Biochemist: The target is the mRNA interferase YoeB, a bacterial protein, and the binder is a nanobody, numbered sequentially along its chain.
Target sequence: MTVVVYVHYTSDFRRAYRKLPRNIQDAVDKKDKLFRGNPHHPGLKTHKLHKPLKGLWSFWVTRDYRVLFEFIKDGAVFYDVGTHDIYS
Starting nanobody: QVQLVESGGGPVEAGGSLRLSCAASGRTDGIYAMAWFRQAPGKEREFLSVLIREVPGASIADSVKGRFTMSRDPAKITVYLQMNGLKPEDTAVYYCAAGSTRRLALLSSPKGYDDWGQGTQVTVSS

Here is the predicted structure of the unmutated complex.
């Protein structure tokens, strides 16, 4: 299922988002809209994570920022957002 | 500071099962991930499984996939390792670890964890 009906934001995601610079928050908001329309849009560079986090996914907010998420039935759960260093 | 207490280890026959528990106490509000490792004599610590805060599913190392599962008690900072189909090769000291790093690449390495339990011995007889 590639249609995203809704997105749930965890407490960790909300806390991390609030600490982001305003321009990055704006980028997250734009990418969230893009994700909801097509989670595999080329501009997101959506990809599965490997060890140890199999089953989790990431997409690009900017070159340096990523969202950690999981697909669920009819939607997604956003777990965290931060610099790519936390995902590499 | 976080205190971790493992329990549930002991001797078991090959093919048997054990359930390990790890209870966390102290300043647990900073824990981002809890993991199980094991160390057999003469070997380095081996990553087995990790649960990340708010992520419902555990990640499991390929070497034990299908036999081991990790879970948590939502009411407590307690994690479990269910071990089925035990083999003599599973004989090791099993460690629980807790870490605050969000650097995901470190979560399969002992370097990603700040606090460790004393370990519990699992001995699988043939």
């Amino acid at each position: 299922m590639t249609v995203v009906v809704y997105v749930h934001y965890t407490s960790d995601f909300r806390r991390a988002y609030r600490k982001l610079p305003r321009n990055i928050q704006d980028a997250v908001d734009k990418k969230d809209k893009l994700f909801r329309g097509n989670p595999h849009h080329p501009g997101l560079k959506t990809h599965k994570l490997h060890k140890p986090l199999k089953g989790l996914w990431s997409f690009w907010v900017t070159r340096d920022y990523r969202v950690l998420f999981e697909f669920i039935k009819d939607g997604a759960v956003f777990y965290d957002v931060g610099t790519h260093d936390i995902y590499s | 500071q976080v205190q971790l207490v493992e329990s549930g280890g002991g001797p078991v026959e090959a093919g048997g099962s054990l359930r390990l528990s790890c209870a966390a106490s102290g300043r647990t509000d900073g824990i981002y991930a809890m993991a199980w490792f094991r160390q057999a004599p003469g070997k380095e610590r081996e990553f087995l499984s990790v649960l990340i805060r708010e992520v419902p599913g555990a990640s499991i190392a390929d070497s034990v996939k299908g036999r081991f599962t990790m879970s948590r008690d939502p009411a407590k900072i307690t994690v479990y390792l269910q071990m089925n189909g035990l083999k003599p090769e599973d004989t090791a000291v099993y460690y629980c670890a807790a870490g605050s790093t969000r650097r995901l690449a470190l979560l399969s390495s002992p370097k990603g964890y700040d606090d460790w339990g004393q370990g519990t011995q699992v001995t699988v007889s043939s």
All the structures here are computed, and every change in binding is a prediction, not a measurement. The starting design is the first reference. In CDR2, Arg53 forms a salt bridge with the target's Asp12 and sits close to the target's Arg15, a like charge. What's the likely effect of R53D?

Structural biologist: Likely no real change in predicted binding, so the reference stays as it is. Asp53 has no lasting contact with the target, and the salt bridge is gone. An acid would be expected to repel Asp12, but the whole binder is also modelled in a different pose, so the two interfaces can't be compared contact by contact.

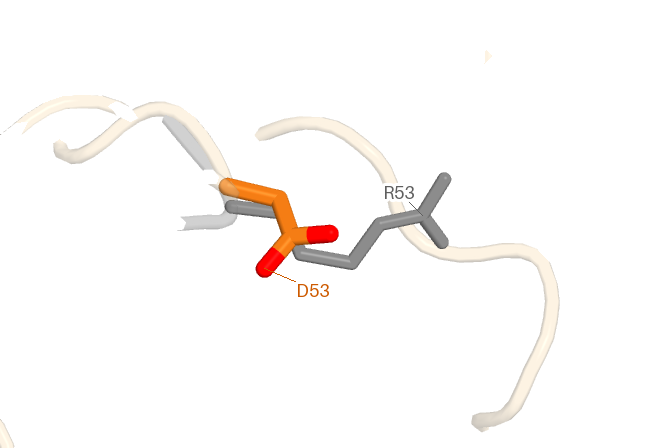
Close-up of R53D, with the old side chain gray and the new one orange, the old binder laid onto the new pose; target residues would be blue, but none is close enough to be drawn. The close-ups each come from a single predicted structure, whose polar contacts are dashed; only those that persist from model to model count as bonds in the text.

Biochemist: Next to it in CDR2 is Glu54. After E54Y, is the binder predicted to bind the target more avidly or less?

Structural biologist: Less avidly, according to the prediction, and the starting design remains the reference. Glu54 hydrogen-bonds to the target's Thr10 and to the backbone of Ser11 and Asp12, and it packs against all three, despite the like charge of Asp12. The tyrosine variant has no reliable predicted pose, so its new contacts can't be read. A plausible reason is that tyrosine lacks the carboxylate that holds this polar patch.

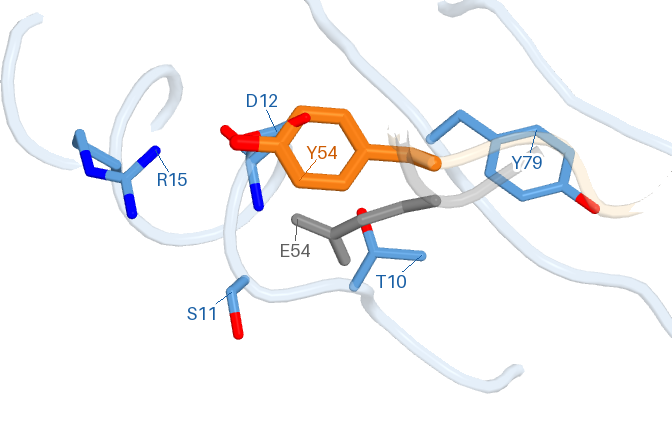
Close-up of E54Y, the variant laid onto the earlier design's pose, with the target's Thr10, Ser11, Asp12, Arg15 and Tyr79.

Biochemist: Now CDR3. Is it true that R102V, still on the starting design, would leave binding to the target unaffected?

Structural biologist: No, binding would drop, according to the prediction, and the substitution is not kept. Arg102 makes a salt bridge with the target's Asp80 and a hydrogen bond to the backbone of Val81. Valine has neither the charge nor the polar group for those contacts, which probably explains the loss. Where the variant would sit is uncertain.

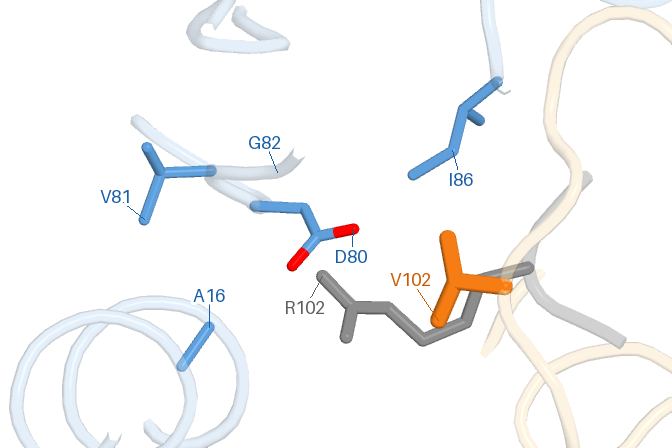
Close-up of R102V, with the target's Ala16, Asp80, Val81, Gly82 and Ile86.

Biochemist: Two positions along in CDR3, Leu104 packs against the target's Leu53, Leu68, Ile86 and Tyr87. What is the expected binding outcome of L104Y?

Structural biologist: Probably improved binding, so the design with Tyr104 becomes the reference. Tyrosine keeps all of that packing, along with the backbone-to-backbone hydrogen bond to Ile86, and adds a hydrogen bond to Asp80. The likely benefit is a side chain that is both aromatic and polar, at a spot where greasy residues lie beside an acid. The predicted gain comes even though the binder's Phe47 and Ile52 lose their packing on Pro52 and Leu53.

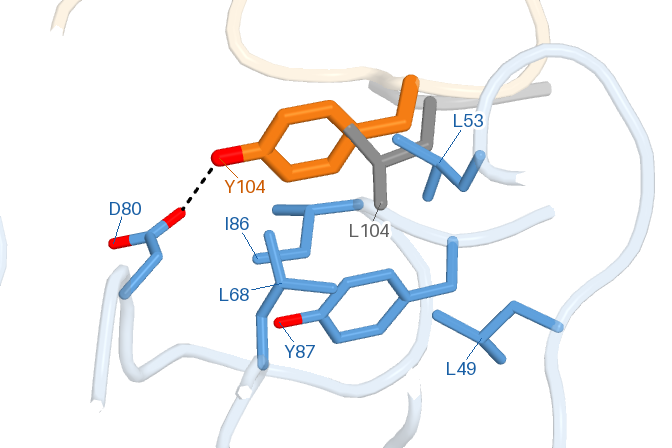
Close-up of L104Y, with the target's Leu49, Leu53, Leu68, Asp80, Ile86 and Tyr87.

Biochemist: Back to CDR2, on the Tyr104 reference, where Arg53 still pairs with Asp12. Could R53K cost the binder some of its predicted grip on the target?

Structural biologist: Yes, the grip loosens, and by a large margin in the prediction; Arg53 stays. The contacts don't explain this. Lysine carries the same positive charge and could in principle still pair with Asp12, yet no dependable pose comes out for the variant.

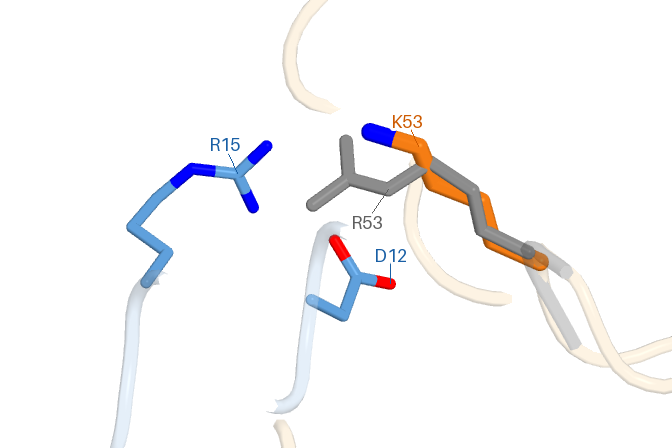
Close-up of R53K, with the target's Asp12 and Arg15.

Biochemist: Ser100 is near the start of CDR3 and has no lasting contact with the target. What's the likely effect of S100D?

Structural biologist: Likely a loss in predicted binding, so Ser100 is retained. With no contact at this position to lose, the interface gives no reason for the drop. The modelled pose of the Asp100 variant isn't trustworthy either, so the cause stays open.

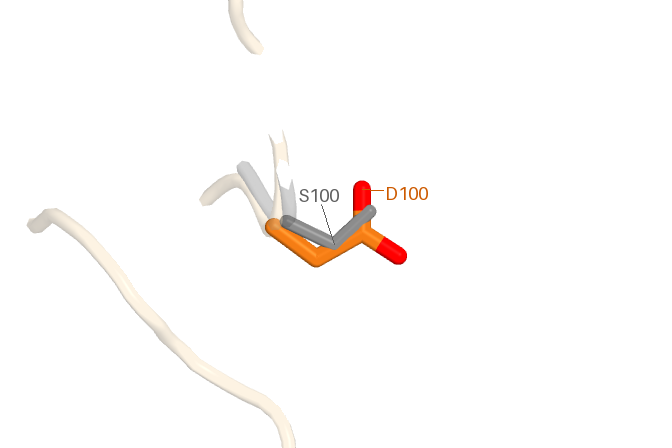
Close-up of S100D; no target residue is close enough to be drawn.

Biochemist: Between Arg102 and Tyr104 lies Arg103, which only grazes the target's Asp85 and Ile86. After R103Y, is the binder expected to hold the target more avidly or less?

Structural biologist: Less avidly, it seems, and the predicted loss is large, so the reference keeps Arg103. Tyrosine gives up a positive charge near Asp85, which may matter, but contacts this slight don't account for a drop of that size. Again the variant can't be placed with confidence.

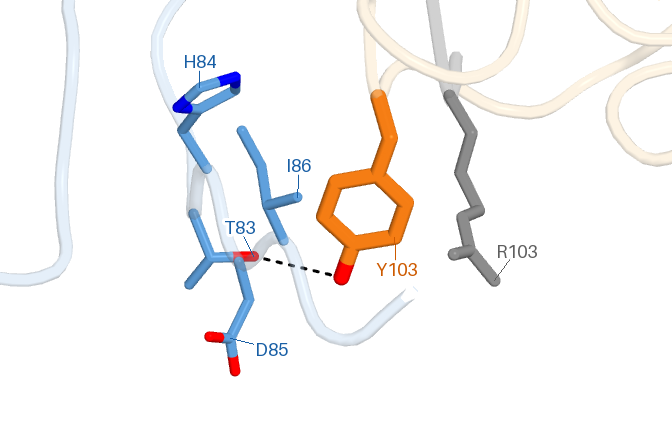
Close-up of R103Y, with the target's Thr83, His84, Asp85 and Ile86.

Biochemist: Valine did poorly at position 102, but asparagine is polar. Is it true that R102N would leave predicted binding unaffected?

Structural biologist: No, binding would drop, and steeply, in the prediction. In the Tyr104 reference, Arg102 still forms its salt bridge with Asp80. Asparagine is polar but uncharged, so it can't replace that salt bridge, which is the likeliest reason for the loss. The model settles on no clear pose, and Arg102 stays.

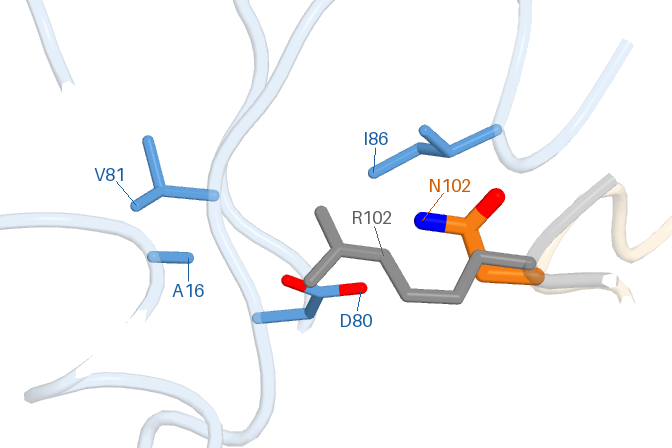
Close-up of R102N, with the target's Ala16, Asp80, Val81 and Ile86.

Biochemist: And a large aromatic at the same place, on the same reference? What is the expected binding outcome of R102W?

Structural biologist: Probably diminished binding, again by a wide margin, so the reference is unchanged. Tryptophan offers a broad surface but no positive charge for Asp80, and the same inference applies as for valine and asparagine. Its predicted position is too uncertain to show what it touches instead.

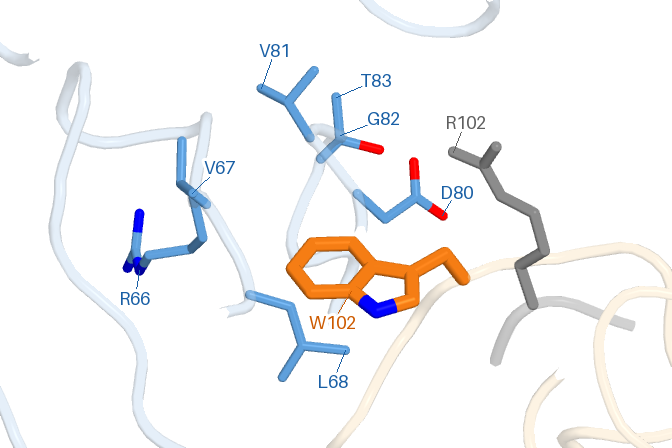
Close-up of R102W, with the target's Arg66, Val67, Leu68, Asp80, Val81, Gly82 and Thr83.

Biochemist: Position 53 once more, where Arg53 has its salt bridge to Asp12 and its like-charged neighbor Arg15. Could R53S cost the binder some of its predicted grip?

Structural biologist: No, the grip tightens, according to the prediction, and Ser53 joins Tyr104 in the reference. The salt bridge is replaced by a hydrogen bond to Asp12. Serine is small and neutral, so it keeps a polar link to the acid without setting a positive charge near Arg15, which may be why it does better.

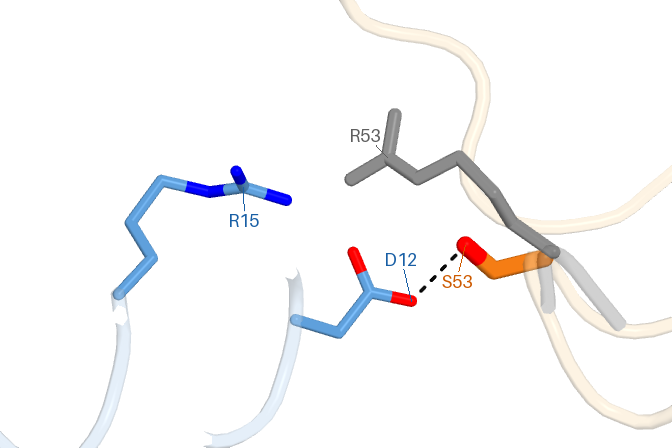
Close-up of R53S, with the target's Asp12 and Arg15.

Biochemist: In this new reference, Tyr104 packs on Leu53, Leu68, Ile86 and Tyr87 and hydrogen-bonds to Asp80. What's the likely effect of Y104R?

Structural biologist: Likely no real change in predicted binding, so Tyr104 is kept. The binder is modelled in a different pose, in which Arg104 makes a salt bridge with the target's Glu70 and packs on Leu56 and Tyr79. Arginine's charge suits Glu70, and that may offset the contacts tyrosine had, but the shift in pose makes this a loose comparison.

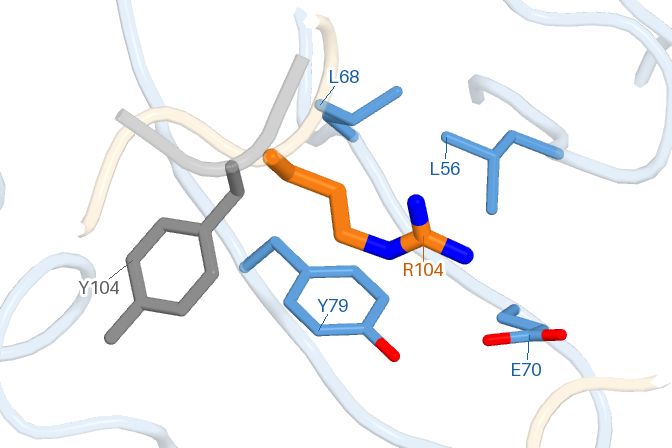
Close-up of Y104R, the old binder laid onto the new pose, with the target's Leu56, Leu68, Glu70 and Tyr79.

Biochemist: Val50, at the start of CDR2, lies at the edge of the target's Pro52. After V50I, is predicted binding any more or less avid?

Structural biologist: Apparently neither; predicted binding looks unchanged, and the reference keeps Val50. Isoleucine, only slightly larger and just as greasy, makes the same marginal contact with Pro52. So similar a side chain in so minor a contact would be expected to change little.

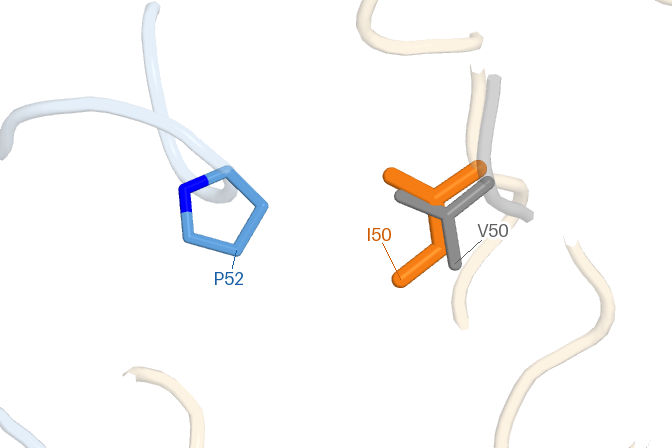
Close-up of V50I, with the target's Pro52.

Biochemist: Glu54 still holds Thr10, Ser11 and Asp12 in the current reference. Is it true that E54F would leave predicted binding to the target unaffected?

Structural biologist: No, binding would drop sharply, by the prediction. This time the new contacts can be read: Phe54 leaves the polar patch and packs on the target's Leu68 and Tyr79. Elsewhere, Ser53 loses its hydrogen bond to Asp12, while Ile60 gains a backbone hydrogen bond to Lys51 and Leu107 packs on Pro52. Those gains don't seem to make up for the lost polar contacts, which phenylalanine has no group to form. Glu54 stays.

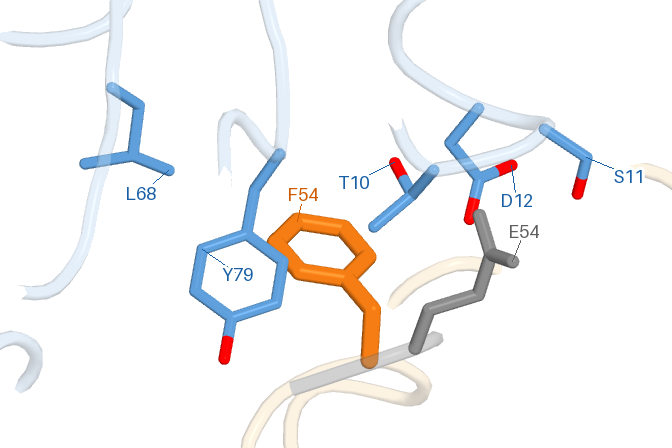
Close-up of E54F, with the target's Thr10, Ser11, Asp12, Leu68 and Tyr79.

Biochemist: The neighboring Val55, also in CDR2, packs on the target's Leu56 and Tyr79. What is the expected binding outcome of V55I?

Structural biologist: Probably improved binding, so Ile55 enters the reference beside Ser53 and Tyr104. Isoleucine packs on the same two residues, and its slightly larger greasy side chain may fill that contact better. The model also shows a new hydrogen bond from the backbone of the binder's Ile60 to Lys51.

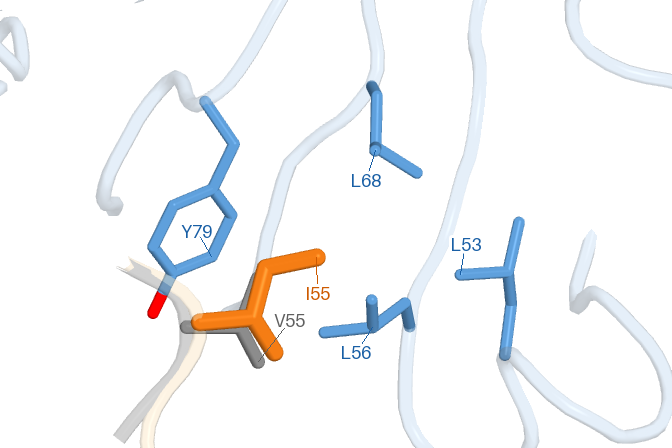
Close-up of V55I, with the target's Leu53, Leu56, Leu68 and Tyr79.

Biochemist: Aspartate was tried at position 53 when arginine was there. Now Ser53 hydrogen-bonds to Asp12. Could S53D cost the binder some of its predicted grip?

Structural biologist: Yes, the grip loosens, with a large predicted loss, and Ser53 remains. Aspartate would bring a negative charge up to Asp12, and repulsion is the likely problem. In the first round aspartate came out level with arginine, but in a different pose; here no firm pose emerges at all.

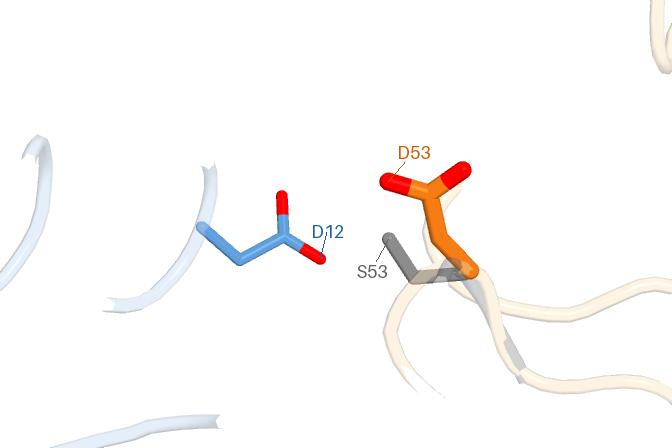
Close-up of S53D, the variant laid onto the earlier design's pose, with the target's Asp12.

Biochemist: In the present reference, Arg102 has both its salt bridge to Asp80 and its hydrogen bond to the backbone of Val81. What's the likely effect of R102Y?

Structural biologist: Likely a loss in predicted binding, and a large one, so Arg102 stays. Tyrosine can hydrogen-bond, but it has no positive charge to pair with Asp80, which fits what the other replacements here suggest. Its own contacts are unknown, since the predicted pose is unreliable.

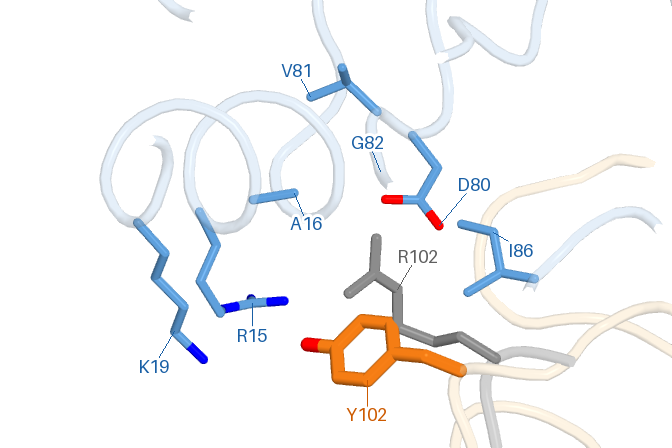
Close-up of R102Y, with the target's Arg15, Ala16, Lys19, Asp80, Val81, Gly82 and Ile86.

Biochemist: Ser59, toward the end of CDR2, packs on the target's Pro52 and hydrogen-bonds to its backbone. After S59R, does the prediction have the binder holding on more avidly or less?

Structural biologist: Less avidly, by a wide predicted margin, so the reference holds. Arginine is much longer than serine and charged, and it may simply be too big for this close contact with Pro52. The variant's placement is too doubtful to confirm that.

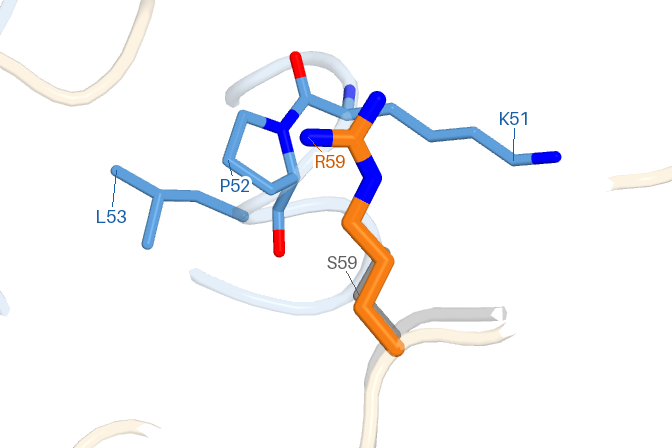
Close-up of S59R, the variant laid onto the earlier design's pose, with the target's Lys51, Pro52 and Leu53.

Biochemist: Which design is predicted to be the best overall, then?

Structural biologist: The one carrying L104Y, R53S and V55I. Its predicted binding is far better than the starting design's, though its modelled interface earns only moderate confidence.
Best design: QVQLVESGGGPVEAGGSLRLSCAASGRTDGIYAMAWFRQAPGKEREFLSVLISEIPGASIADSVKGRFTMSRDPAKITVYLQMNGLKPEDTAVYYCAAGSTRRYALLSSPKGYDDWGQGTQVTVSS

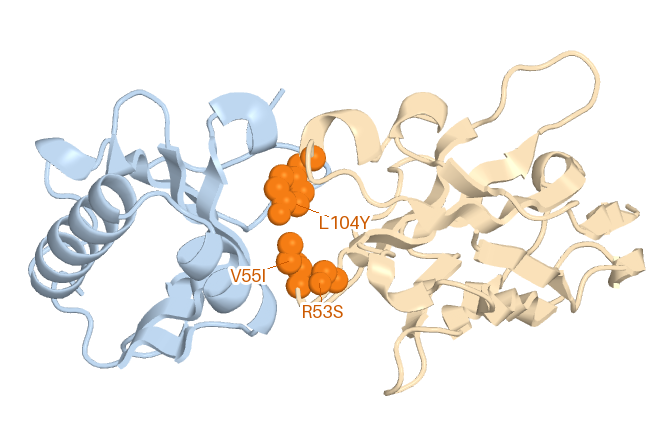
The whole complex, target pale blue and binder pale orange, with the side chains that differ from the start as orange spheres.

Biochemist: What does this target want from a binder?

Structural biologist: The predictions favor matching each patch of YoeB with its own chemistry. Asp80 wants a positive charge: Arg102 supplies it, and valine, asparagine, tryptophan and tyrosine are all predicted to do worse there. Thr10, Ser11 and Asp12 favor the hydrogen-bonding acid Glu54, and neither aromatic tried in its place holds up.

Beside it, position 53 favors a small, neutral, polar side chain. In the predictions serine beats arginine, lysine does far worse than arginine for reasons the contacts don't show, and aspartate never helps. At position 55, facing Leu56 and Tyr79, a greasy side chain fits, with isoleucine ahead of valine.

At 104, tyrosine suits the mix of greasy residues and Asp80 better than leucine. Arginine comes out level with tyrosine, but only in another pose. Position 59, against Pro52, favors serine over a long, charged arginine.

Positions 100 and 103 are best left alone, even though their contacts don't say why, while 50 accepts valine or isoleucine equally. Above all, the predictions favor keeping the charge at 102 and the acid at 54 rather than trading either for extra greasy surface.